Reshaping a minibinder against ribosome-binding factor A

The starting design is a 93-residue helical minibinder that rests mainly its first and fourth helices against bacterial ribosome-binding factor A. All structures here come from prediction, so the effects on binding are presumably sensible estimates, but none has been measured.

Target sequence: MDNKNRPFKRKDRVSELIWHELGTLILREVEFENAIVTITKVELSDKLDFVKIFVSILPESQEEEALRVLNTRRPYLQSMLLRKINIRPMPTLDFRIDRGTLNAAGVERALLEK

Starting binder: DEEEEKRLEFFRQIAYNIFMAIFLILPKKKRKKFVKVLFKLLDSKDEKEYEKLKKLVKRKQAKKMLAHAYQIIKNHDIDTKEMKEELEKAEKQ

Backbone model:
Amino acid sequence: MDNKNRPFKRKDRVSELIWHELGTLILREVEFENAIVTITKVELSDKLDFVKIFVSILPESQEEEALRVLNTRRPYLQSMLLRKINIRPMPTLDFRIDRGTLNAAGVERALLEK
Amino acid sequence: DEEEEKRLEFFRQIAYNIFMAIFLILPKKKRKKFVKVLFKLLDSKDEKEYEKLKKLVKRKQAKKMLAHAYQIIKNHDIDTKEMKEELEKAEKQ
Repeated sequence: MDNKNRPFKRKDRVSELIWHELGTLILREVEFENAIVTITKVELSDKLDFVKIFVSILPESQEEEALRVLNTRRPYLQSMLLRKINIRPMPTLDFRIDRGTLNAAGVERALLEK
Repeated sequence: DEEEEKRLEFFRQIAYNIFMAIFLILPKKKRKKFVKVLFKLLDSKDEKEYEKLKKLVKRKQAKKMLAHAYQIIKNHDIDTKEMKEELEKAEKQ
């Protein structure tokens, strides 16, 4: 009798699907007037009830506004994501700033000034 | 060093996410051309190829993200092998 504790890693597949589908939804459906917003990491909880969506927002001065826009759109984004992925129950989206980008943010700011 | 490697991985991730998101919003008919021109851009970093990609993309937000991704690949020596493999696989589906 085999040990059946690890036949499949559903969490990794679901995170990848969320990453791709949410990225396209945000790109199509959300307007950021003064910021560039990119999903950098998707972390699904072990129970599949929450998903952390880490975003890079440039410039840094627009982080609060861009997060506000994302959170305002969250119910819509969550509804559309459910229609595309059809995972029940749908994990609750939890938007977070990716803070591991200090040096990257400095470089990108210089690039954008051109 | 470890800090520089983390920086390059962050930029690689951003560039890949941008290119894939744009690819996925494109009509099926445009996807093959997008991938073809993108691979030329990744290899040469030629502004001519970037301008061709821009013409395939209609949405203002996507054009802004494309410009950002182009600046990333111009200014950082990121490894593009895995993103080419993933994009080629996605195009053939």

Helix 1 runs past the target's Trp19, His20 and Thr24 and the strand carrying Thr38 and Ile39. Helix 4 lies against the target's Leu27, Phe32 and Ile36. Every substitution below is in the binder, and each mutant is built on and compared with the current lead, initially this design.

What does M20N do to a helix 1 methionine that only grazes the target's His20? Predicted binding is weaker, and the mutant finds no reliable placement. Asparagine is shorter, more polar and less suited to a helix, which may matter more than the light contact suggests.

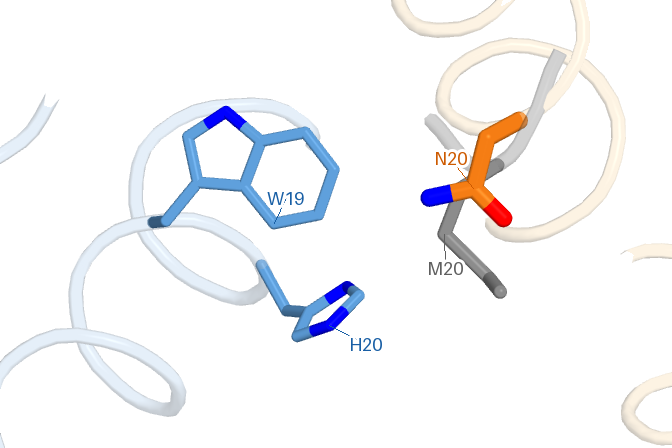
M20N near the target's Trp19 and His20, with the old side chain gray, the new one orange and target residues blue. In every panel, a dashed line is a polar contact in that particular model; a bond that most other predictions lack is treated as absent in the text.

How do R7Y, F10V, L24S and R59G fare together? Arg7 touches the target's Asn103, Phe10 its Thr101 and Ala104, Leu24 its His20 and Thr24, and Arg59 its Arg28. The mutant badly underperforms in silico, with no dependable pose. Three contacting side chains shrink at once, probably costing packing, though no single one can be blamed.

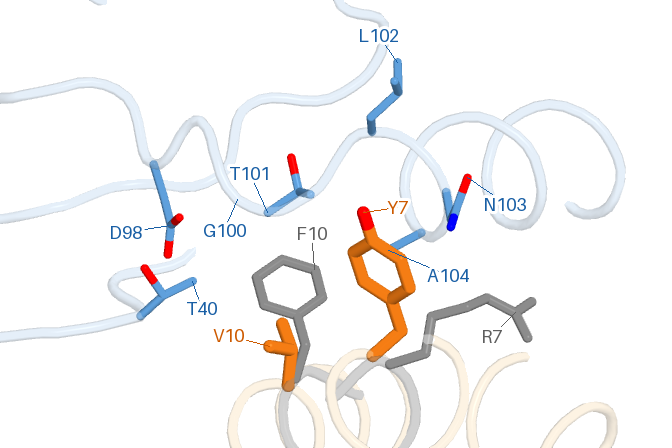
F10V and R7Y laid onto the earlier pose, near the target's Thr101, Asn103 and Ala104.

What about N17M with N75W? Asn17 lies against the target's Trp19 and hydrogen-bonds to its Ile39 backbone, while Asn75 has no lasting contact. The modelled interaction gets much weaker, and the placement becomes uncertain. Methionine cannot supply that side-chain hydrogen bond, but the bulky tryptophan could also be responsible.

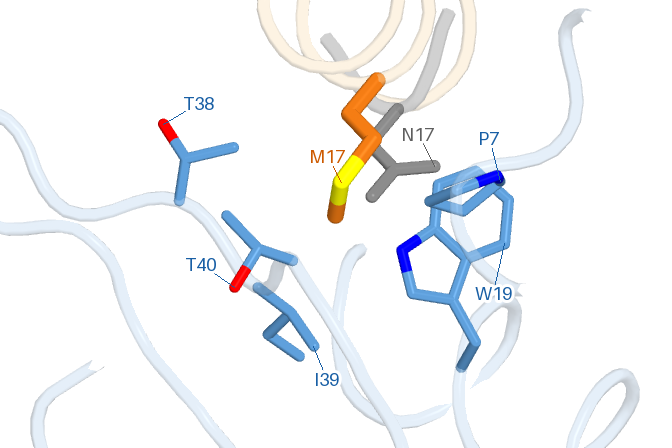
N17M beside the target's Trp19, Thr38 and Ile39.

What happens with I22Y, where the isoleucine just brushes the target's Leu27? Predicted binding is weaker, with no trustworthy pose. So slight a contact explains little; the isoleucine may instead support the binder's own fold.

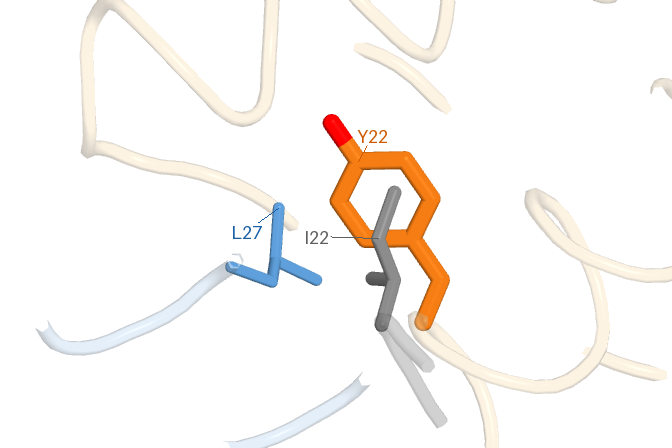
I22Y near the target's Leu27.

How does the pair F10L and I18Y compare? Phe10 rests on the target's Thr101 and Ala104, and Ile18 skims its Thr38. Predicted binding is essentially unchanged. In a shifted pose, Leu10 only just reaches the target's Ala104, while Tyr18 settles against its Ile36 and Thr38. The gain may offset the loss.

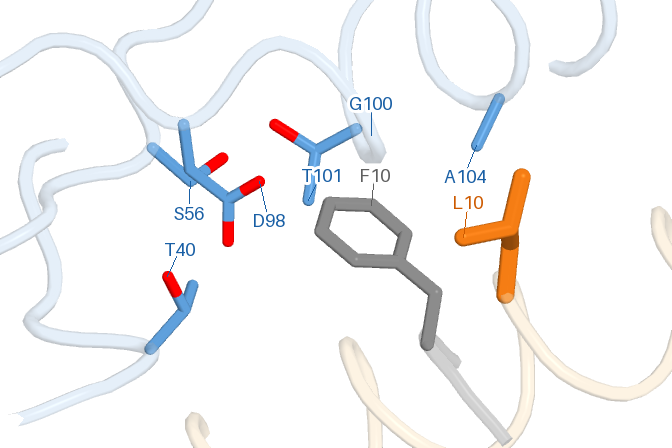
F10L near the target's Thr101 and Ala104.

And F11I with Q61Y? Phe11 contacts the target's Val107 and Glu108, and Gln61 its Leu27. The mutant performs about as well as the current lead in silico. Ile11 loses steady contact, but Tyr61 covers the target's Leu27 and Phe32 and hydrogen-bonds to its Val37 backbone. This may be another even trade, and the starting design remains the lead.

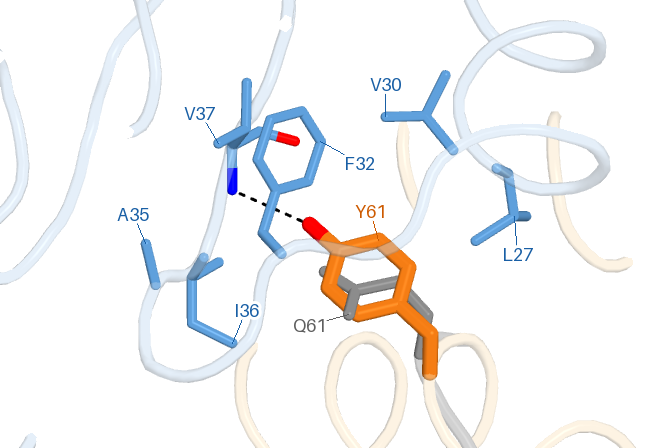
Q61Y among the target's Leu27, Phe32 and Val37.

What comes of K29S and M65Q? Lys29 makes no regular contact, and Met65 leans on the target's Leu27. Predicted binding is stronger, so both substitutions are carried forward. Ser29 stays out of the interface, while Gln65 still touches the target's Leu27 and adds a hydrogen bond to its Val37 backbone. An amide suits an exposed strand edge, making M65Q the likelier contributor, though it is not tested alone.

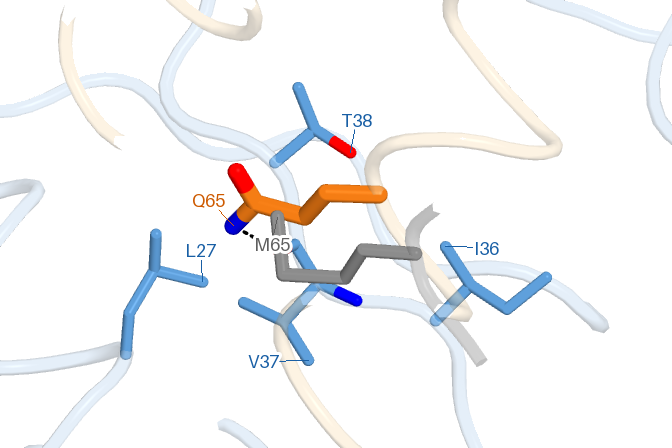
M65Q beside the target's Leu27 and Val37.

What is the effect of E49D, at a helix 3 glutamate with no steady target contact? The mutant outperforms the current lead in silico and replaces it. Asp49 makes no steady contact either, but the pose shifts and the binder's Ile14 now meets the target's Trp19. The contacts do not show why shortening this side chain has that effect.

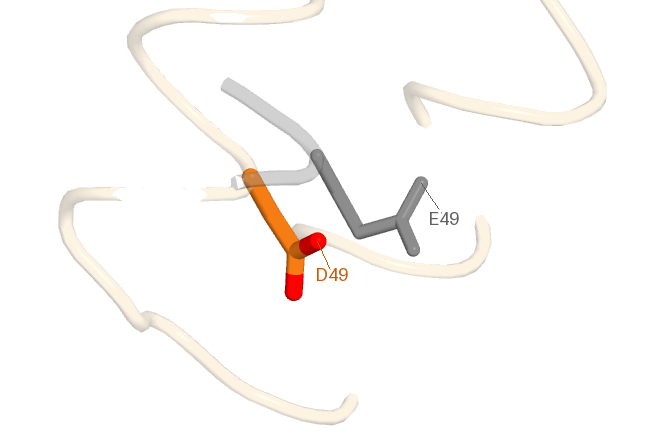
E49D, with no target residue close enough to be drawn.

How does H76F fare, in a loop where the histidine has no consistent partner on the target? The modelled interaction gets weaker. Phe76 reaches the target's Val107 and the binder's His68 gains its Leu111, but Ile14 comes away from the target's Trp19. The new peripheral contacts apparently fail to pay for the change at the center.

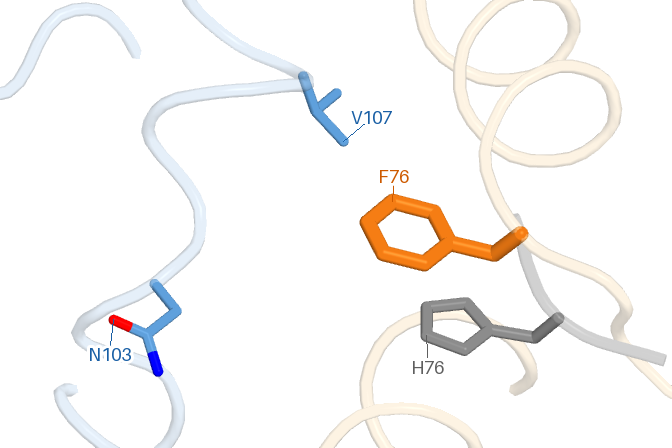
H76F near the target's Asn103 and Val107.

What do I22V and L24I do together? Ile22 lightly touches the target's Leu27, and Leu24 sits on its His20 and Thr24. Predicted binding is far weaker, and no reliable pose emerges. Both substitutions preserve hydrophobicity, so shape is the likely problem: valine is smaller, and isoleucine branches closer to the backbone than leucine. Their effects cannot be separated.

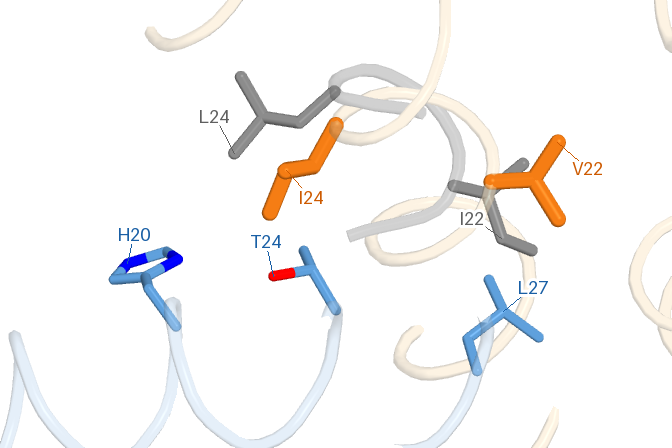
L24I and I22V near the target's His20, Thr24 and Leu27.

What follows from I14G, where the isoleucine nestles against the target's Trp19 and Thr40? The mutant falls far behind in silico and cannot be placed with confidence. Glycine removes the hydrophobic side chain and makes a helix more flexible, and both effects plausibly hurt.

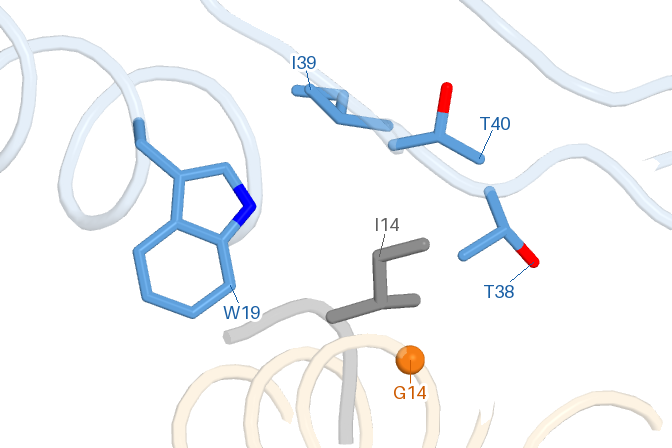
I14G near the target's Trp19 and Thr40.

How about I22L alone, exchanging the isoleucine at the fringe of the target's Leu27 for its isomer? The modelled interaction gets much weaker. Leu22 makes the same faint contact, but the pose moves: the binder's Gln13 and Ile14 leave the target's Trp19, and Phe10 leaves its Thr40. Every replacement tried at position 22 comes with a loss, suggesting that isoleucine's exact shape helps position helix 1.

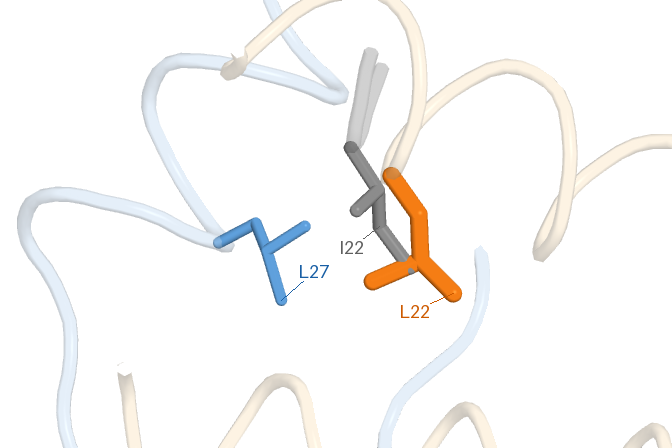
I22L near the target's Leu27.

What does Q61S do? In the current lead, Gln61 lies against the target's Glu31 and Phe32, hydrogen-bonding to Glu31 and to the Phe32 backbone. Predicted binding is much weaker. Ser61 bonds only to the target's Leu27 backbone, and the shifted binder loses helix 1 contacts with the target's Trp19 and Thr40. Since tyrosine is tolerated here in an earlier pair, serine probably lacks the reach to engage this loop.

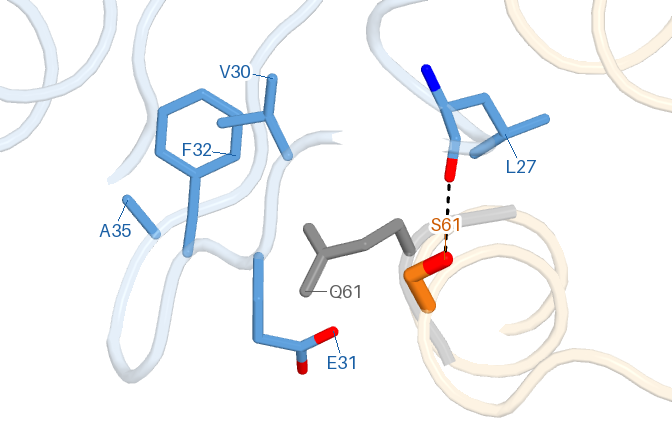
Q61S near the target's Leu27, Glu31 and Phe32.

How do N17S, I25D, K64R and Q71K perform as a set? Asn17 touches the target's Trp19, and Ile25 its Thr24, Leu27 and Arg28. Lys64 contacts the target's Ile36 and bonds to its Phe32 and Ala35 backbone, while Gln71 grazes its Val107. The modelled interaction gets stronger, and all four enter the lead.

In the shifted pose, Ser17 hydrogen-bonds to the target's Trp19 and Ile39 backbone, and Asp25 forms a salt bridge with its Arg28. Arg64 keeps both backbone bonds, Lys71 makes no steady contact, and Phe10 moves onto the target's loop from Asp98 to Gly100. The new polar pairings are plausible reasons, but this mutant cannot apportion the credit.

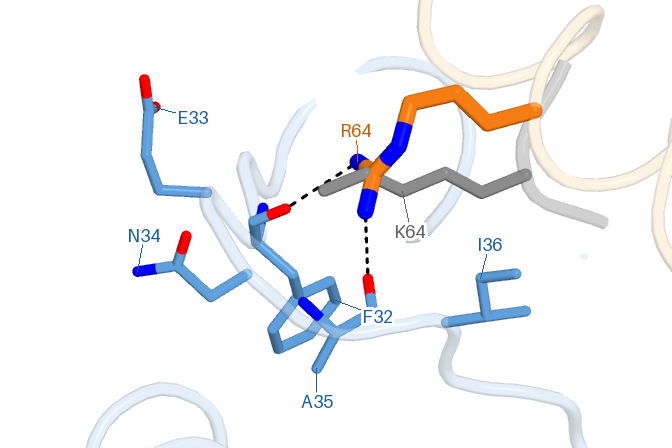
K64R beside the target's Phe32, Ala35 and Ile36.

What about R7A with I14P? Arg7 now touches the target's Thr101, and Ile14 its Thr38 and Ser56. The mutant underperforms by a wide margin in silico. The pose changes, with Ala7 on the target's Val107, Pro14 on its Thr40, and Phe10 pulled off its Asp98 and Arg99. Proline disrupts helices and is the likelier cause, consistent with the glycine result, though R7A may contribute.

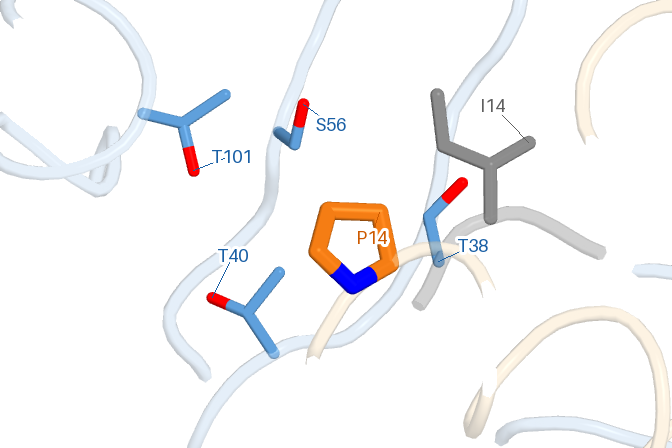
I14P near the target's Thr38, Thr40 and Ser56.

What does F10Y change, given that the phenylalanine lies along the target's Asp98, Arg99 and Gly100? Predicted binding is stronger, and this mutant becomes the current lead. Tyr10 keeps only Gly100 of those partners but hydrogen-bonds to the target's Ser56, while the binder's Tyr16 gains packing and a hydrogen bond with its His20. The added hydroxyl seems useful in this setting.

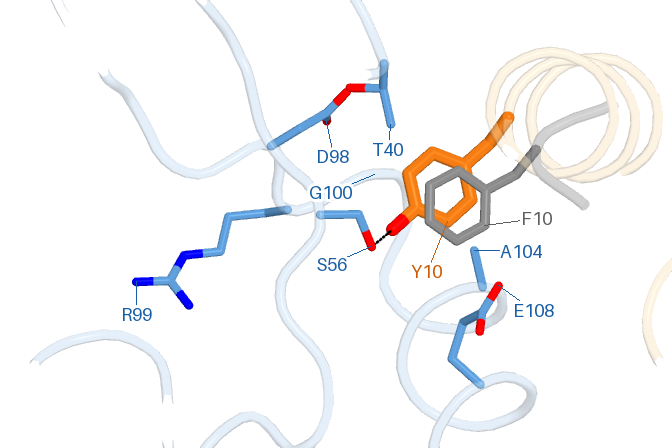
F10Y near the target's Ser56, Asp98 and Gly100.

What happens with D25I, replacing the aspartate that touches the target's Leu27 and pairs with its Arg28? The modelled interaction gets far weaker. Ile25 contacts the target's Thr24 and Leu27, but the salt bridge disappears, as does the hydrogen bond from the binder's Ala21 backbone to the target's Thr24. This isolated reversal supports a role for negative charge opposite that arginine.

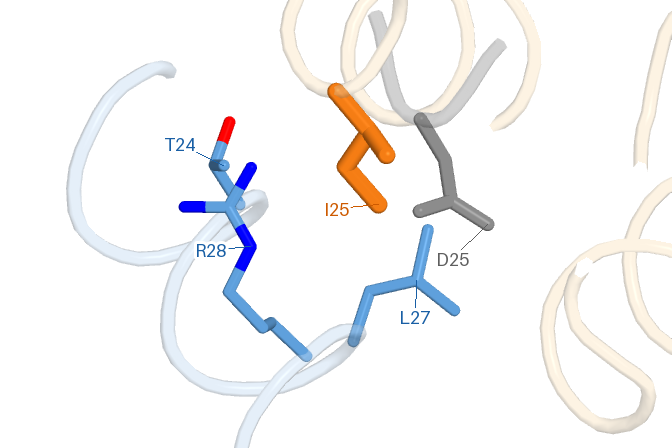
D25I beside the target's Thr24, Leu27 and Arg28.

How do Y10F and Q13I fare together? Tyr10 bonds to the target's Ser56 and touches its Gly100, while Gln13 only skims its Trp19, Ile39 and Thr40. The mutant outperforms the current lead in silico, and both substitutions are kept. Phe10 gives up the hydrogen bond but covers the target's Thr40 and Asp98 to Gly100, and Ile13 fits against its Trp19 and Thr40. Since phenylalanine trails tyrosine when position 13 is glutamine, the gain probably comes from Ile13's hydrophobic packing, alone or in concert with Phe10.

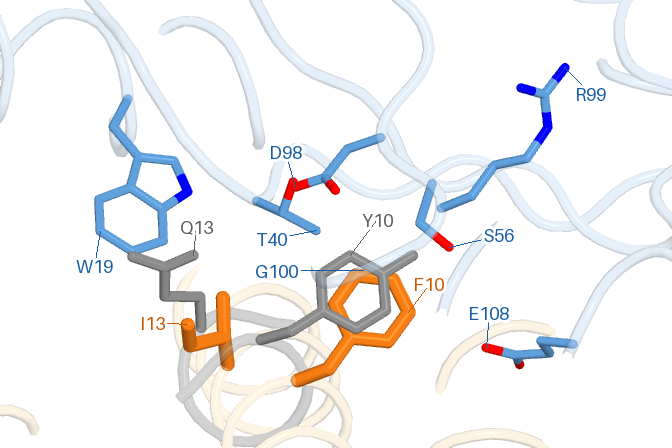
Y10F and Q13I near the target's Trp19, Thr40, Ser56 and Gly100.

This last mutant is the best design overall, with a confidently modelled interface and predicted binding far stronger than at the start. It carries Q13I, N17S, I25D, K29S, E49D, K64R, M65Q and Q71K.

Final binder: DEEEEKRLEFFRIIAYSIFMAIFLDLPKSKRKKFVKVLFKLLDSKDEKDYEKLKKLVKRKQAKRQLAHAYKIIKNHDIDTKEMKEELEKAEKQ

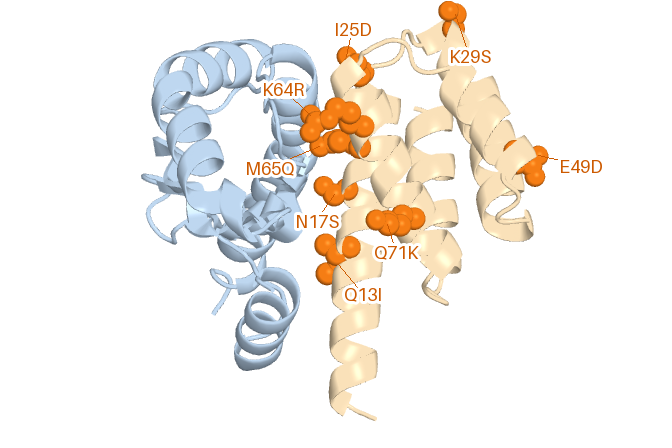
The final complex, with the target pale blue, the binder pale orange and side chains that differ from the start as orange spheres.

So what does this target want from a binder? On helix 1, the predictions favor an aromatic ring at position 10 against the target's Asp98 to Gly100 loop, and isoleucines at 13 and 14 over its Trp19, Thr38 and Thr40. They also favor a small hydrogen-bonding residue at 17 by the target's Trp19 and Ile39 backbone, and an aspartate at 25 facing its Arg28. Met20 and Leu24, against the target's His20 and Thr24, are best retained, as is Ile22 despite its slight contact.

On helix 4, the predictions favor long polar side chains, here Gln61, Arg64 and Gln65, that reach the target's exposed backbone between Ile26 and Val37. They disfavor glycine or proline at 14, serine at 61, isoleucine in place of the aspartate at 25, and peripheral hydrophobic contacts gained at the expense of packing on the target's Trp19.